User: What surface does this antibody Fv cover on its target, the TrfB transcriptional repressor protein domain-containing protein from Acinetobacter?

Target: MAGKSIYPNAITSEQWDDLLPCLDSMLDRTKTYCKEVLVNGKSVAEVAKKYDLQRQVVNKSVSKVYAIFSKKNAGKKDWVKLTIFVPKNVAQEILEIEKREHQSIGLNKSM

Starting Fv: VH: QVQLVQSGAEVKKPGASVKVSCKASGYTFTDYEMHWVRQAPGQGLEWMGYIFAGLGIIKYNEKFKGKATMTSDTSASTAYMELSSLRSDDTAVYYCARTTDTNHSLLYWGQGTTVTVSS VL: DIVMTQSPSTLSASVGDRVTITCKASQSVSDGLAWYQQKPGKAPKLLISDADNLQSGVPSRFSGSGSGTEFTLTISSLQPDDFATYFCQQTKHFPFTFGQGTKLEIK

Structure prediction before any mutation:
Amino acid sequence: MAGKSIYPNAITSEQWDDLLPCLDSMLDRTKTYCKEVLVNGKSVAEVAKKYDLQRQVVNKSVSKVYAIFSKKNAGKKDWVKLTIFVPKNVAQEILEIEKREHQSIGLNKSM
Amino acid sequence: QVQLVQSGAEVKKPGASVKVSCKASGYTFTDYEMHWVRQAPGQGLEWMGYIFAGLGIIKYNEKFKGKATMTSDTSASTAYMELSSLRSDDTAVYYCARTTDTNHSLLYWGQGTTVTVSS
Amino acid sequence: DIVMTQSPSTLSASVGDRVTITCKASQSVSDGLAWYQQKPGKAPKLLISDADNLQSGVPSRFSGSGSGTEFTLTISSLQPDDFATYFCQQTKHFPFTFGQGTKLEIK
Repeated sequence: MAGKSIYPNAITSEQWDDLLPCLDSMLDRTKTYCKEVLVNGKSVAEVAKKYDLQRQVVNKSVSKVYAIFSKKNAGKKDWVKLTIFVPKNVAQEILEIEKREHQSIGLNKSM
Repeated sequence: QVQLVQSGAEVKKPGASVKVSCKASGYTFTDYEMHWVRQAPGQGLEWMGYIFAGLGIIKYNEKFKGKATMTSDTSASTAYMELSSLRSDDTAVYYCARTTDTNHSLLYWGQGTTVTVSS
Repeated sequence: DIVMTQSPSTLSASVGDRVTITCKASQSVSDGLAWYQQKPGKAPKLLISDADNLQSGVPSRFSGSGSGTEFTLTISSLQPDDFATYFCQQTKHFPFTFGQGTKLEIK
């Protein structure tokens, strides 16, 4: 796992939006340049130059965000998003299955 | 080089409004959060919220929602805080402050604006 | 809201003394803790960020320590310029609450 290339495009825009509530301890300026790296695929060097920062500062912030992302999504490595059209009673069953699977991730993380 | 200059003292009657300004210089205004902190006479410090003008993000301490309105004018590098429906317990010194480069600690402070609410 | 409790509320000391001020959080704030000094009629001055990071231009006799829920500010050899009120602030969770203050007075 080499330096700045570890994280480019590591997070989708949708995943970023879901992650934001977990980043309240970070400055909004820091979130801005971390998004450029993790979502928009900018290099650490490119972002560091744009914001007049040292590369180590940018890389440290990006690594911190990715660690938070990885922790939030622990146990979801093989999850997929489904877009399906089903009868209402079947949808209720699917939602109960999804709820049960989310709870099992919580139990594993707490162990 | 970073400087925050606030508007002058205000004396208001209960029920009035006041708008405090904070003009920033020495840095790129849209790149940093501007926080507001109050201090009632003889009391401690109370965090009110911040505005990040670069993305139009505003965070309020829930205690001050409906009382305080934070705005900015990026062309003038100026942050504003308006206090509405003033009461005597709104009497305080109101500070603007800018964060450090890396965390929410407040490194640069304005001189403070005294708002006095009395009958 | 995270309640920040400072102790003592008032501390009397002499020039040359070593003093310690404690700040306790009602829940963990990790290292998200700042210390400020305030003199009468003046804005607060940031001394320490992230629990132990001494700000540029702050004398080395000031130091911070702690993490989680308990933090200390230490002045190793008190100077006349250090008589002031000291505040902690947690910077981890909104709202970023302050402690009630510790007034450091000359004995």

Reply: It covers a loop, target Asp24 to Leu27, and the start of the next helix, at Asp28 and Arg29. All structures and binding effects here are model predictions, so experiments might show something different. Numbering runs sequentially along each chain, with no antibody scheme.

User: Call the best design so far the parent. Heavy-chain Thr102 grazes target Leu27. Where does threonine 102 to valine belong: stronger binder, weaker binder or no change?

Reply: No change is predicted, so the parent stays. Valine also just grazes Leu27, which suggests the threonine hydroxyl contributes little.

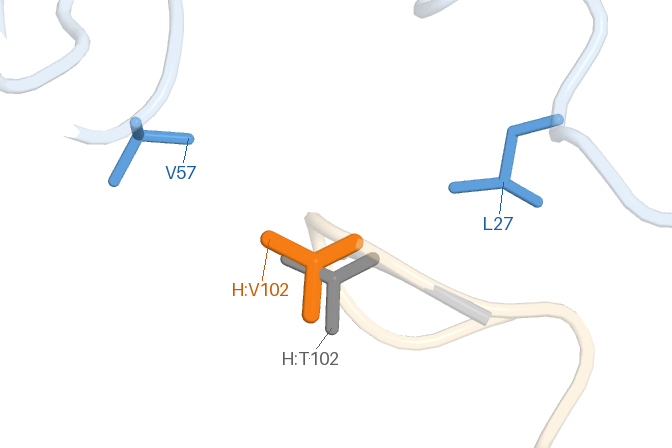
Heavy-chain threonine 102 to valine, with the old side chain gray, the new one orange, and target Leu27 and Val57 blue. Dashes in these pictures mark polar contacts in a single prediction; the description keeps to bonds found in a majority of the models.

User: Heavy-chain Ile57 rests against target Asp28. How would isoleucine 57 to threonine change the interaction?

Reply: It likely wouldn't, by the prediction. Threonine still meets Asp28, so this contact seems not to need the larger hydrophobic group. Isoleucine stays.

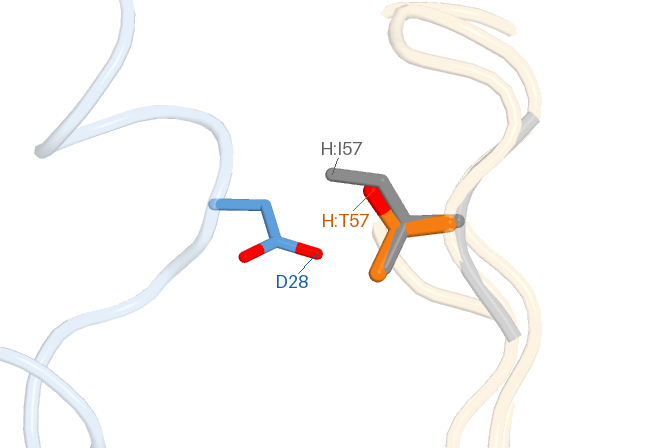
Heavy-chain isoleucine 57 to threonine, with target Asp28.

User: Heavy-chain Tyr32 lies against target Arg29, and heavy-chain Asn103 brushes target Leu27. How does tyrosine 32 to aspartate plus asparagine 103 to isoleucine rank against the parent?

Reply: The parent is predicted to bind more strongly. The variant has no reliable placement on the target. Losing the ring beside Arg29 may hurt, but either swap could be responsible.

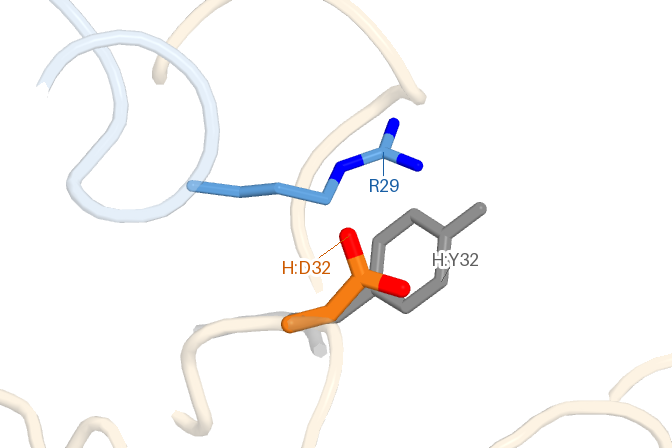
Heavy-chain tyrosine 32 to aspartate, with target Arg29.

User: Heavy-chain Glu33 touches target Leu27 and hydrogen-bonds to the backbone of target Asp28, close to its negative charge. Light-chain Phe94 leans on target Asp24. How do glutamate 33 to aspartate and phenylalanine 94 to arginine together alter recognition?

Reply: Predicted recognition improves, and this variant becomes the parent. Asp33 keeps the backbone bond and now rests on Asp28, with the like charges still close. Arg94 adds a salt bridge and a backbone hydrogen bond to Asp24, though it sits near the positive target Lys31.

Heavy-chain His104 shifts its hydrogen bonding from the backbone of target Ser25 to those of Asp24 and Met26, light-chain Lys92 gains a backbone bond with Ser25, and heavy-chain Asp101 loses its bond to target Arg29. The loop may be better seated, though this pair alone cannot say which swap matters.

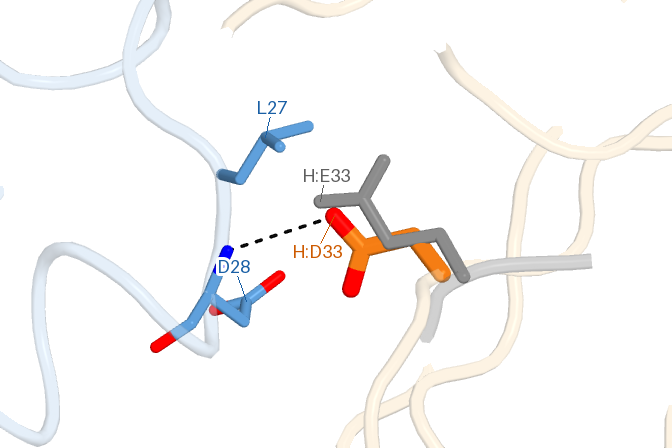
Heavy-chain glutamate 33 to aspartate, with target Leu27 and Asp28.

User: Heavy-chain Asp33 now holds the backbone of target Asp28, while light-chain His93 hardly reaches target Asp24. Is a variant with aspartate 33 to phenylalanine and histidine 93 to valine predicted to bind more strongly?

Reply: No, it is predicted to bind far more weakly and is dropped. Its position is too uncertain to read contacts from. A bulky ring unable to hydrogen-bond may fit poorly at 33, although the valine could also contribute.

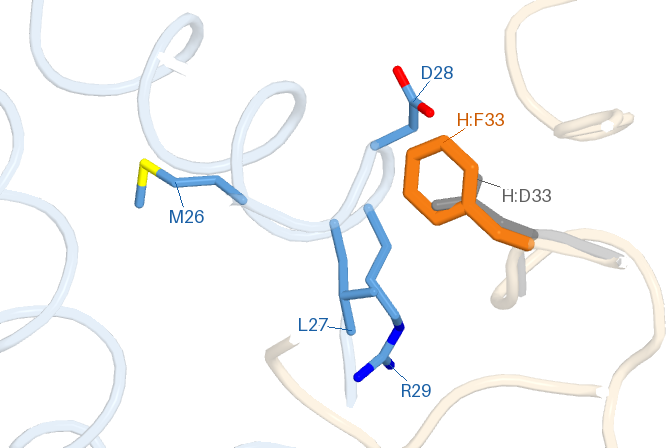
Heavy-chain aspartate 33 to phenylalanine, laid onto the parent's pose, with target Met26 through Arg29.

User: Light-chain Phe96 makes only glancing contact with target Asp24. Is phenylalanine 96 to leucine harmful or helpful?

Reply: Very harmful, according to the model, so phenylalanine stays. Leucine makes no consistent target contact, heavy-chain Asp33 loses its bond and packing with target Asp28, and light-chain Lys92 lets go of target Ser25. The ring may support neighbours that do the binding.

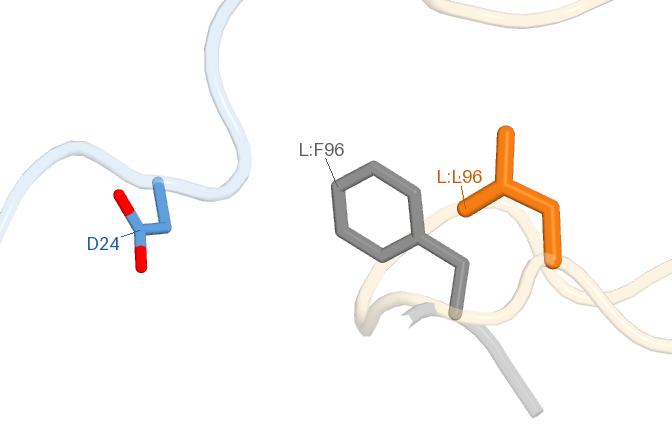
Light-chain phenylalanine 96 to leucine, with target Asp24.

User: In the parent, heavy-chain Asp33 and light-chain Lys92 bond to the target backbone at Asp28 and Ser25 respectively. Sort aspartate 33 to leucine with lysine 92 to tyrosine: stronger, weaker or no change?

Reply: Far weaker in the prediction, and neither is kept. Tyr92 preserves the backbone bond, but Leu33 lies against target Leu27 with no bond to Asp28, and heavy-chain Tyr32 comes off target Arg29. The lost polar contact is a plausible cause, though the swaps are not separated.

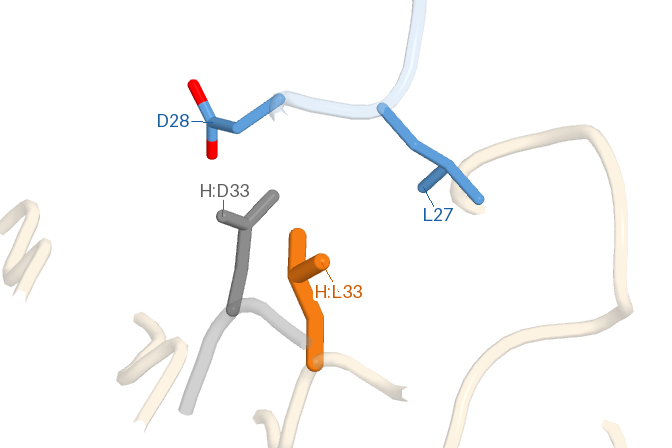
Heavy-chain aspartate 33 to leucine, with target Leu27 and Asp28.

User: Heavy-chain Tyr32 contacts target Arg29, and heavy-chain Asp101 skims target Leu27 and Arg29. How would tyrosine 32 to tryptophan with aspartate 101 to methionine change the interaction?

Reply: They would be expected to weaken it, so the parent stands. Trp32 still lies against Arg29, and Met101 reaches target Leu53. Those contacts don't explain the decline, though removing a negative charge near Arg29 might play a part.

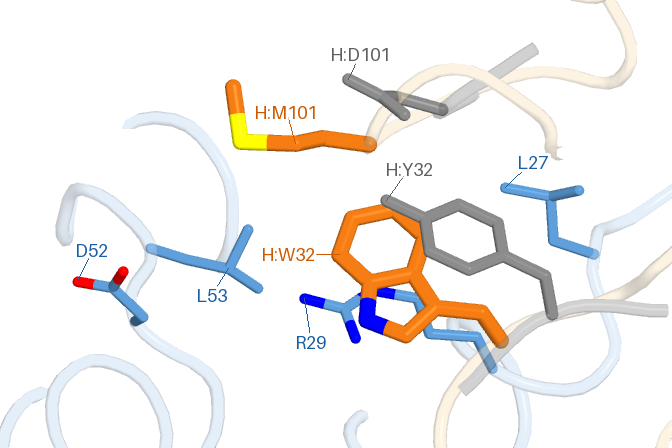
Heavy-chain aspartate 101 to methionine and tyrosine 32 to tryptophan, with target Leu27, Arg29, Asp52 and Leu53.

User: The backbone of heavy-chain Asp31 bonds to target Arg29, and heavy-chain Thr102 grazes target Leu27. Which binds more strongly, the parent or a variant with aspartate 31 to phenylalanine and threonine 102 to valine?

Reply: Neither; they look equivalent in the model, and the parent remains. Phe31 trades the Arg29 bond for contact with target Tyr51, while Val102 stays marginal. Heavy-chain Tyr32 and Asp101 gain hydrogen bonds to Arg29, and heavy-chain Leu55 meets target Thr32. The gains may merely offset the loss.

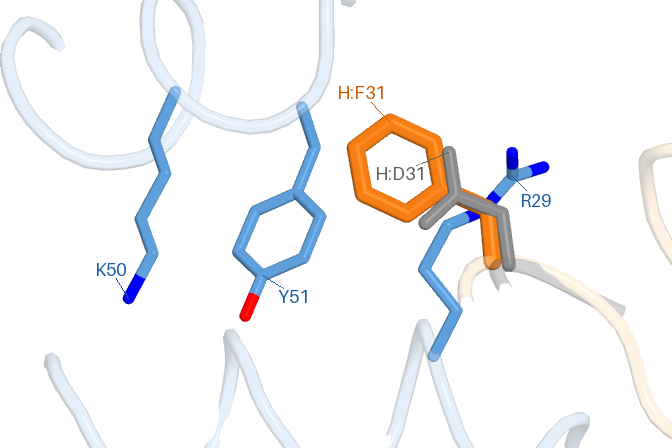
Heavy-chain aspartate 31 to phenylalanine, with target Arg29, Lys50 and Tyr51.

User: Heavy-chain Tyr50 presses against target Asp28 and hydrogen-bonds to it. How does tyrosine 50 to histidine alter recognition?

Reply: Predicted recognition worsens sharply, so tyrosine stays. No dependable bound arrangement emerges. Histidine is shorter and probably cannot reach the carboxylate as the tyrosine hydroxyl does.

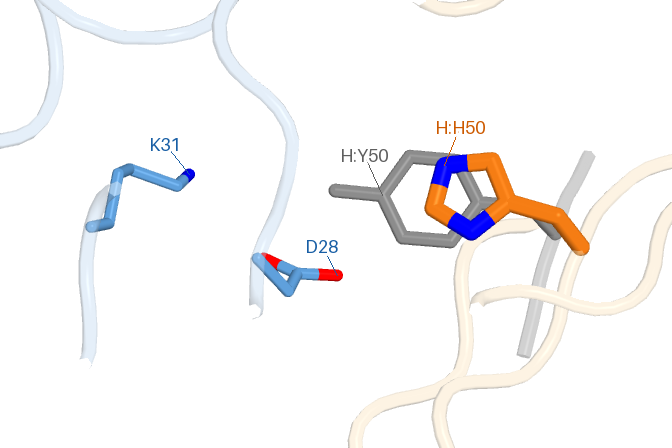
Heavy-chain tyrosine 50 to histidine, with target Asp28 and Lys31.

User: Heavy-chain Asp33 sits against target Asp28, acid beside acid, and bonds to its backbone. Is the aspartate 33 to asparagine variant predicted to bind more strongly?

Reply: Yes, it appears stronger in the model and becomes the parent. Asn33 keeps the backbone bond and adds one to the Asp28 side chain. The similarly sized amide likely replaces charge repulsion with a hydrogen-bond donor. The gain comes even though heavy-chain Asp31 and Tyr32 lose contacts with target Arg29, and heavy-chain Tyr50 loses its packing against Asp28.

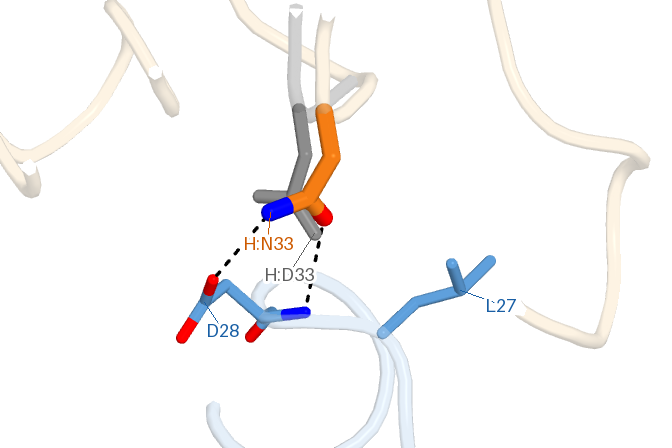
Heavy-chain aspartate 33 to asparagine, with target Leu27 and Asp28.

User: Heavy-chain Asn33 now has those bonds to target Asp28, and heavy-chain Thr100 brushes target Leu27. Is asparagine 33 to arginine with threonine 100 to isoleucine harmful or helpful?

Reply: Very harmful, the prediction suggests, and both are dropped. The variant cannot be placed with confidence. Arginine complements Asp28 in charge but may be too long for the space, and the isoleucine's share is unknown.

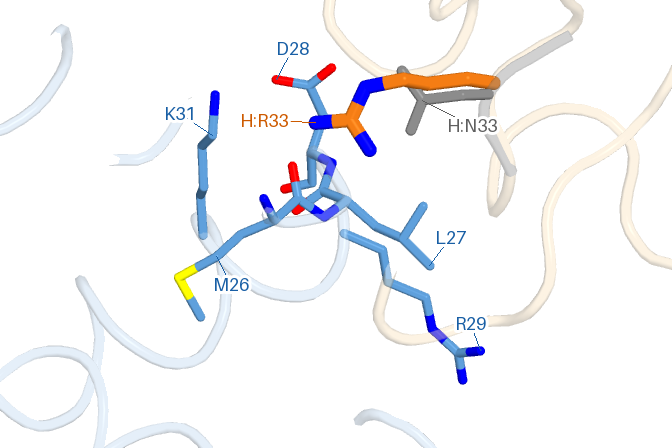
Heavy-chain asparagine 33 to arginine, laid onto the parent's pose, with target Met26 through Arg29 and Lys31.

User: Heavy-chain His104 lies along target Ser25 to Leu27 and bonds to the backbones of Asp24 and Met26. Light-chain Arg94 forms a salt bridge with target Asp24. Is histidine 104 to tyrosine with arginine 94 to histidine stronger, weaker or no change?

Reply: Far weaker, as computed, so the parent holds. There is no trustworthy pose to inspect. Tyrosine probably cannot reproduce the bonds that histidine's compact ring makes to the loop, but the light-chain swap may contribute too.

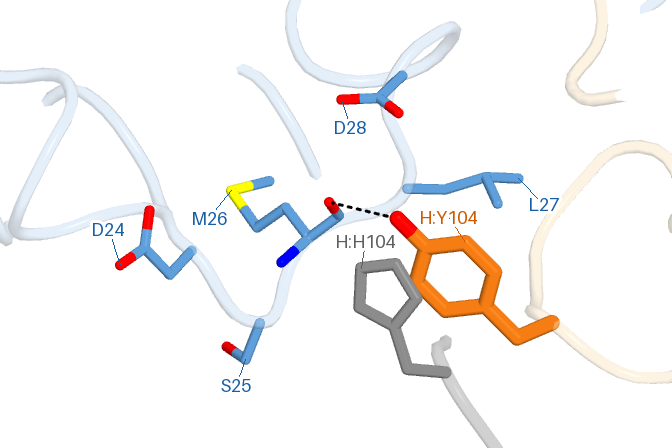
Heavy-chain histidine 104 to tyrosine, with target Asp24 through Asp28.

User: Heavy-chain Phe52 covers target Asp28 and Arg29. How would phenylalanine 52 to tryptophan change the interaction?

Reply: It is predicted to strengthen it, making this variant the parent. Trp52 keeps those contacts and extends to target Thr32, so the larger ring probably helps by covering more helix. Heavy-chain Asp31 gains packing and a salt bridge with Arg29, and heavy-chain Tyr50 settles back against Asp28. Heavy-chain Asn33 loses its packing there but keeps its hydrogen bonds.

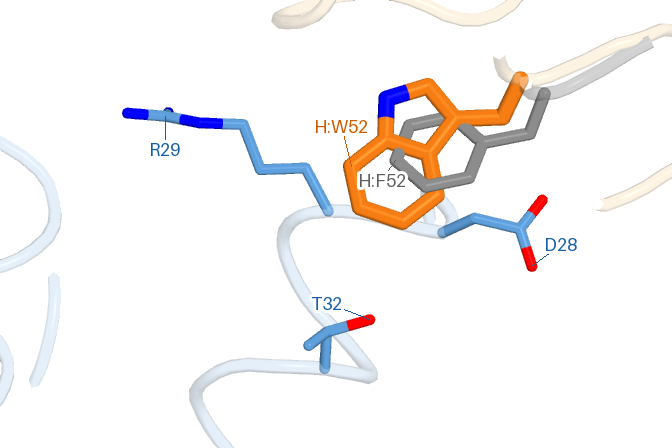
Heavy-chain phenylalanine 52 to tryptophan, with target Asp28, Arg29 and Thr32.

User: Light-chain Thr91 scarcely meets target Ser25. How does threonine 91 to asparagine rank against the parent?

Reply: Their predicted binding looks equivalent, and threonine stays. Asparagine is just as peripheral, which probably explains the tie.

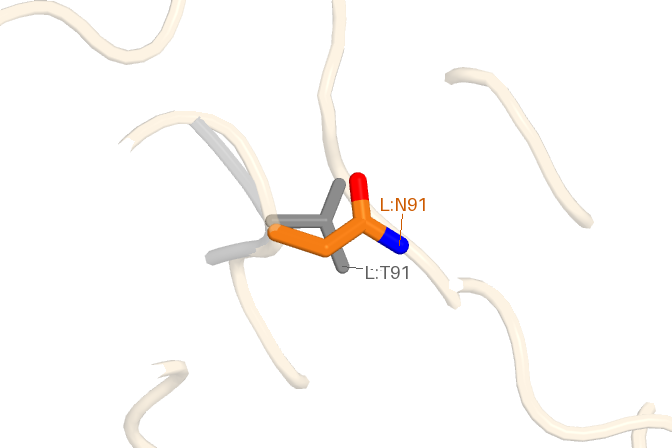
Light-chain threonine 91 to asparagine, with no target residue close enough to draw.

User: Light-chain Arg94 engages target Asp24 through packing, a backbone hydrogen bond and the salt bridge, near target Lys31. How does arginine 94 to phenylalanine alter recognition?

Reply: Predicted recognition is about unchanged, so arginine stays. Phenylalanine keeps the packing and backbone bond, while the salt bridge goes, as does the bond between light-chain Lys92 and target Ser25. Relief of repulsion from Lys31 may compensate. This reversal hints that the earlier paired gain owes more to heavy-chain glutamate 33 to aspartate, though the parent is now different.

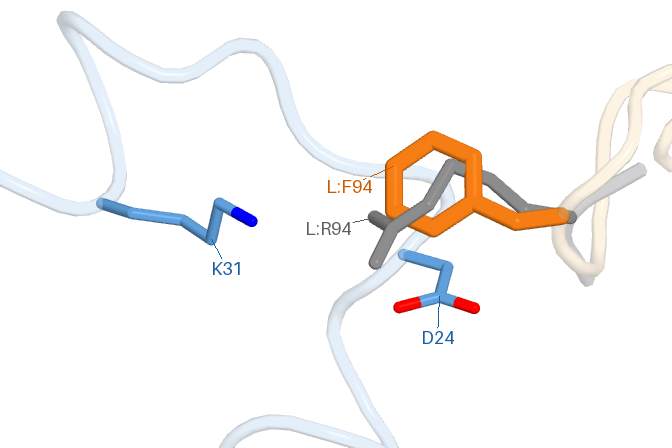
Light-chain arginine 94 to phenylalanine, with target Asp24 and Lys31.

User: Starting from those same contacts with target Asp24, is light-chain arginine 94 to leucine predicted to bind more strongly?

Reply: No, it appears comparable in the model and is not adopted. Leucine also keeps the packing and backbone bond without a salt bridge, suggesting that charge is optional here.

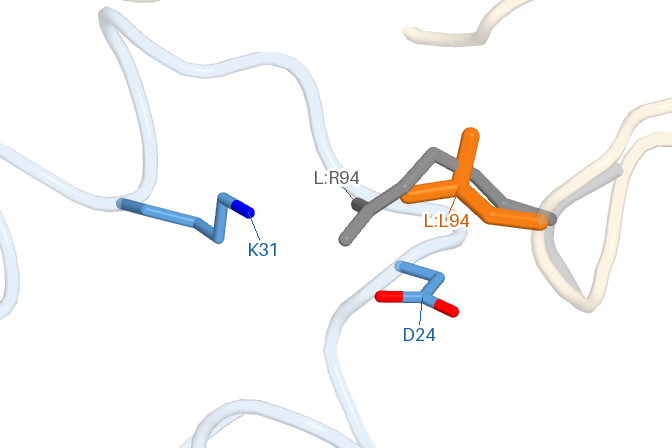
Light-chain arginine 94 to leucine, with target Asp24 and Lys31.

User: Which design comes out best overall?

Reply: The one carrying heavy-chain Asn33 and Trp52 with light-chain Arg94. It is predicted to bind far better than the start, with a confidently modelled interface.

Its sequence: VH: QVQLVQSGAEVKKPGASVKVSCKASGYTFTDYNMHWVRQAPGQGLEWMGYIWAGLGIIKYNEKFKGKATMTSDTSASTAYMELSSLRSDDTAVYYCARTTDTNHSLLYWGQGTTVTVSS VL: DIVMTQSPSTLSASVGDRVTITCKASQSVSDGLAWYQQKPGKAPKLLISDADNLQSGVPSRFSGSGSGTEFTLTISSLQPDDFATYFCQQTKHRPFTFGQGTKLEIK

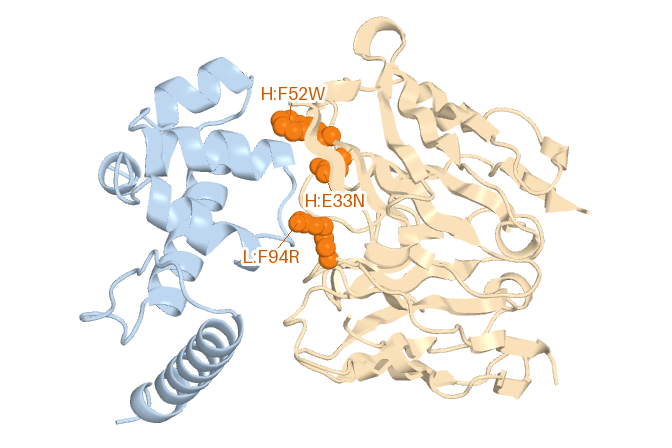
The final complex, with the target pale blue, the binder pale orange and side chains that differ from the start as orange spheres.

User: What does this target want from a binder?

Reply: The predictions favor neutral hydrogen-bond donors around target Asp28: a compact asparagine at heavy-chain 33 and a tyrosine at heavy-chain 50. They also favor a broad aromatic ring at heavy-chain 52 across the helix. Heavy-chain Asp31 pairs with target Arg29, although an earlier parent tolerates its replacement.

Along the target loop, they favor keeping heavy-chain His104 for its backbone bonds and light-chain Phe96, apparently for support. Heavy-chain Thr99 contacts target Leu27 but is untested, and light-chain 92 contributes through its backbone. Light-chain 94 accepts arginine, phenylalanine or leucine, and heavy-chain 57 accepts isoleucine or threonine.

The clearest things to avoid are an acid at heavy-chain 33 and smaller replacements for heavy-chain Tyr50 or light-chain Phe96. On evidence from paired swaps only, the predictions also disfavor bulky or hydrophobic side chains at heavy-chain 33, and replacing heavy-chain Tyr32 or His104.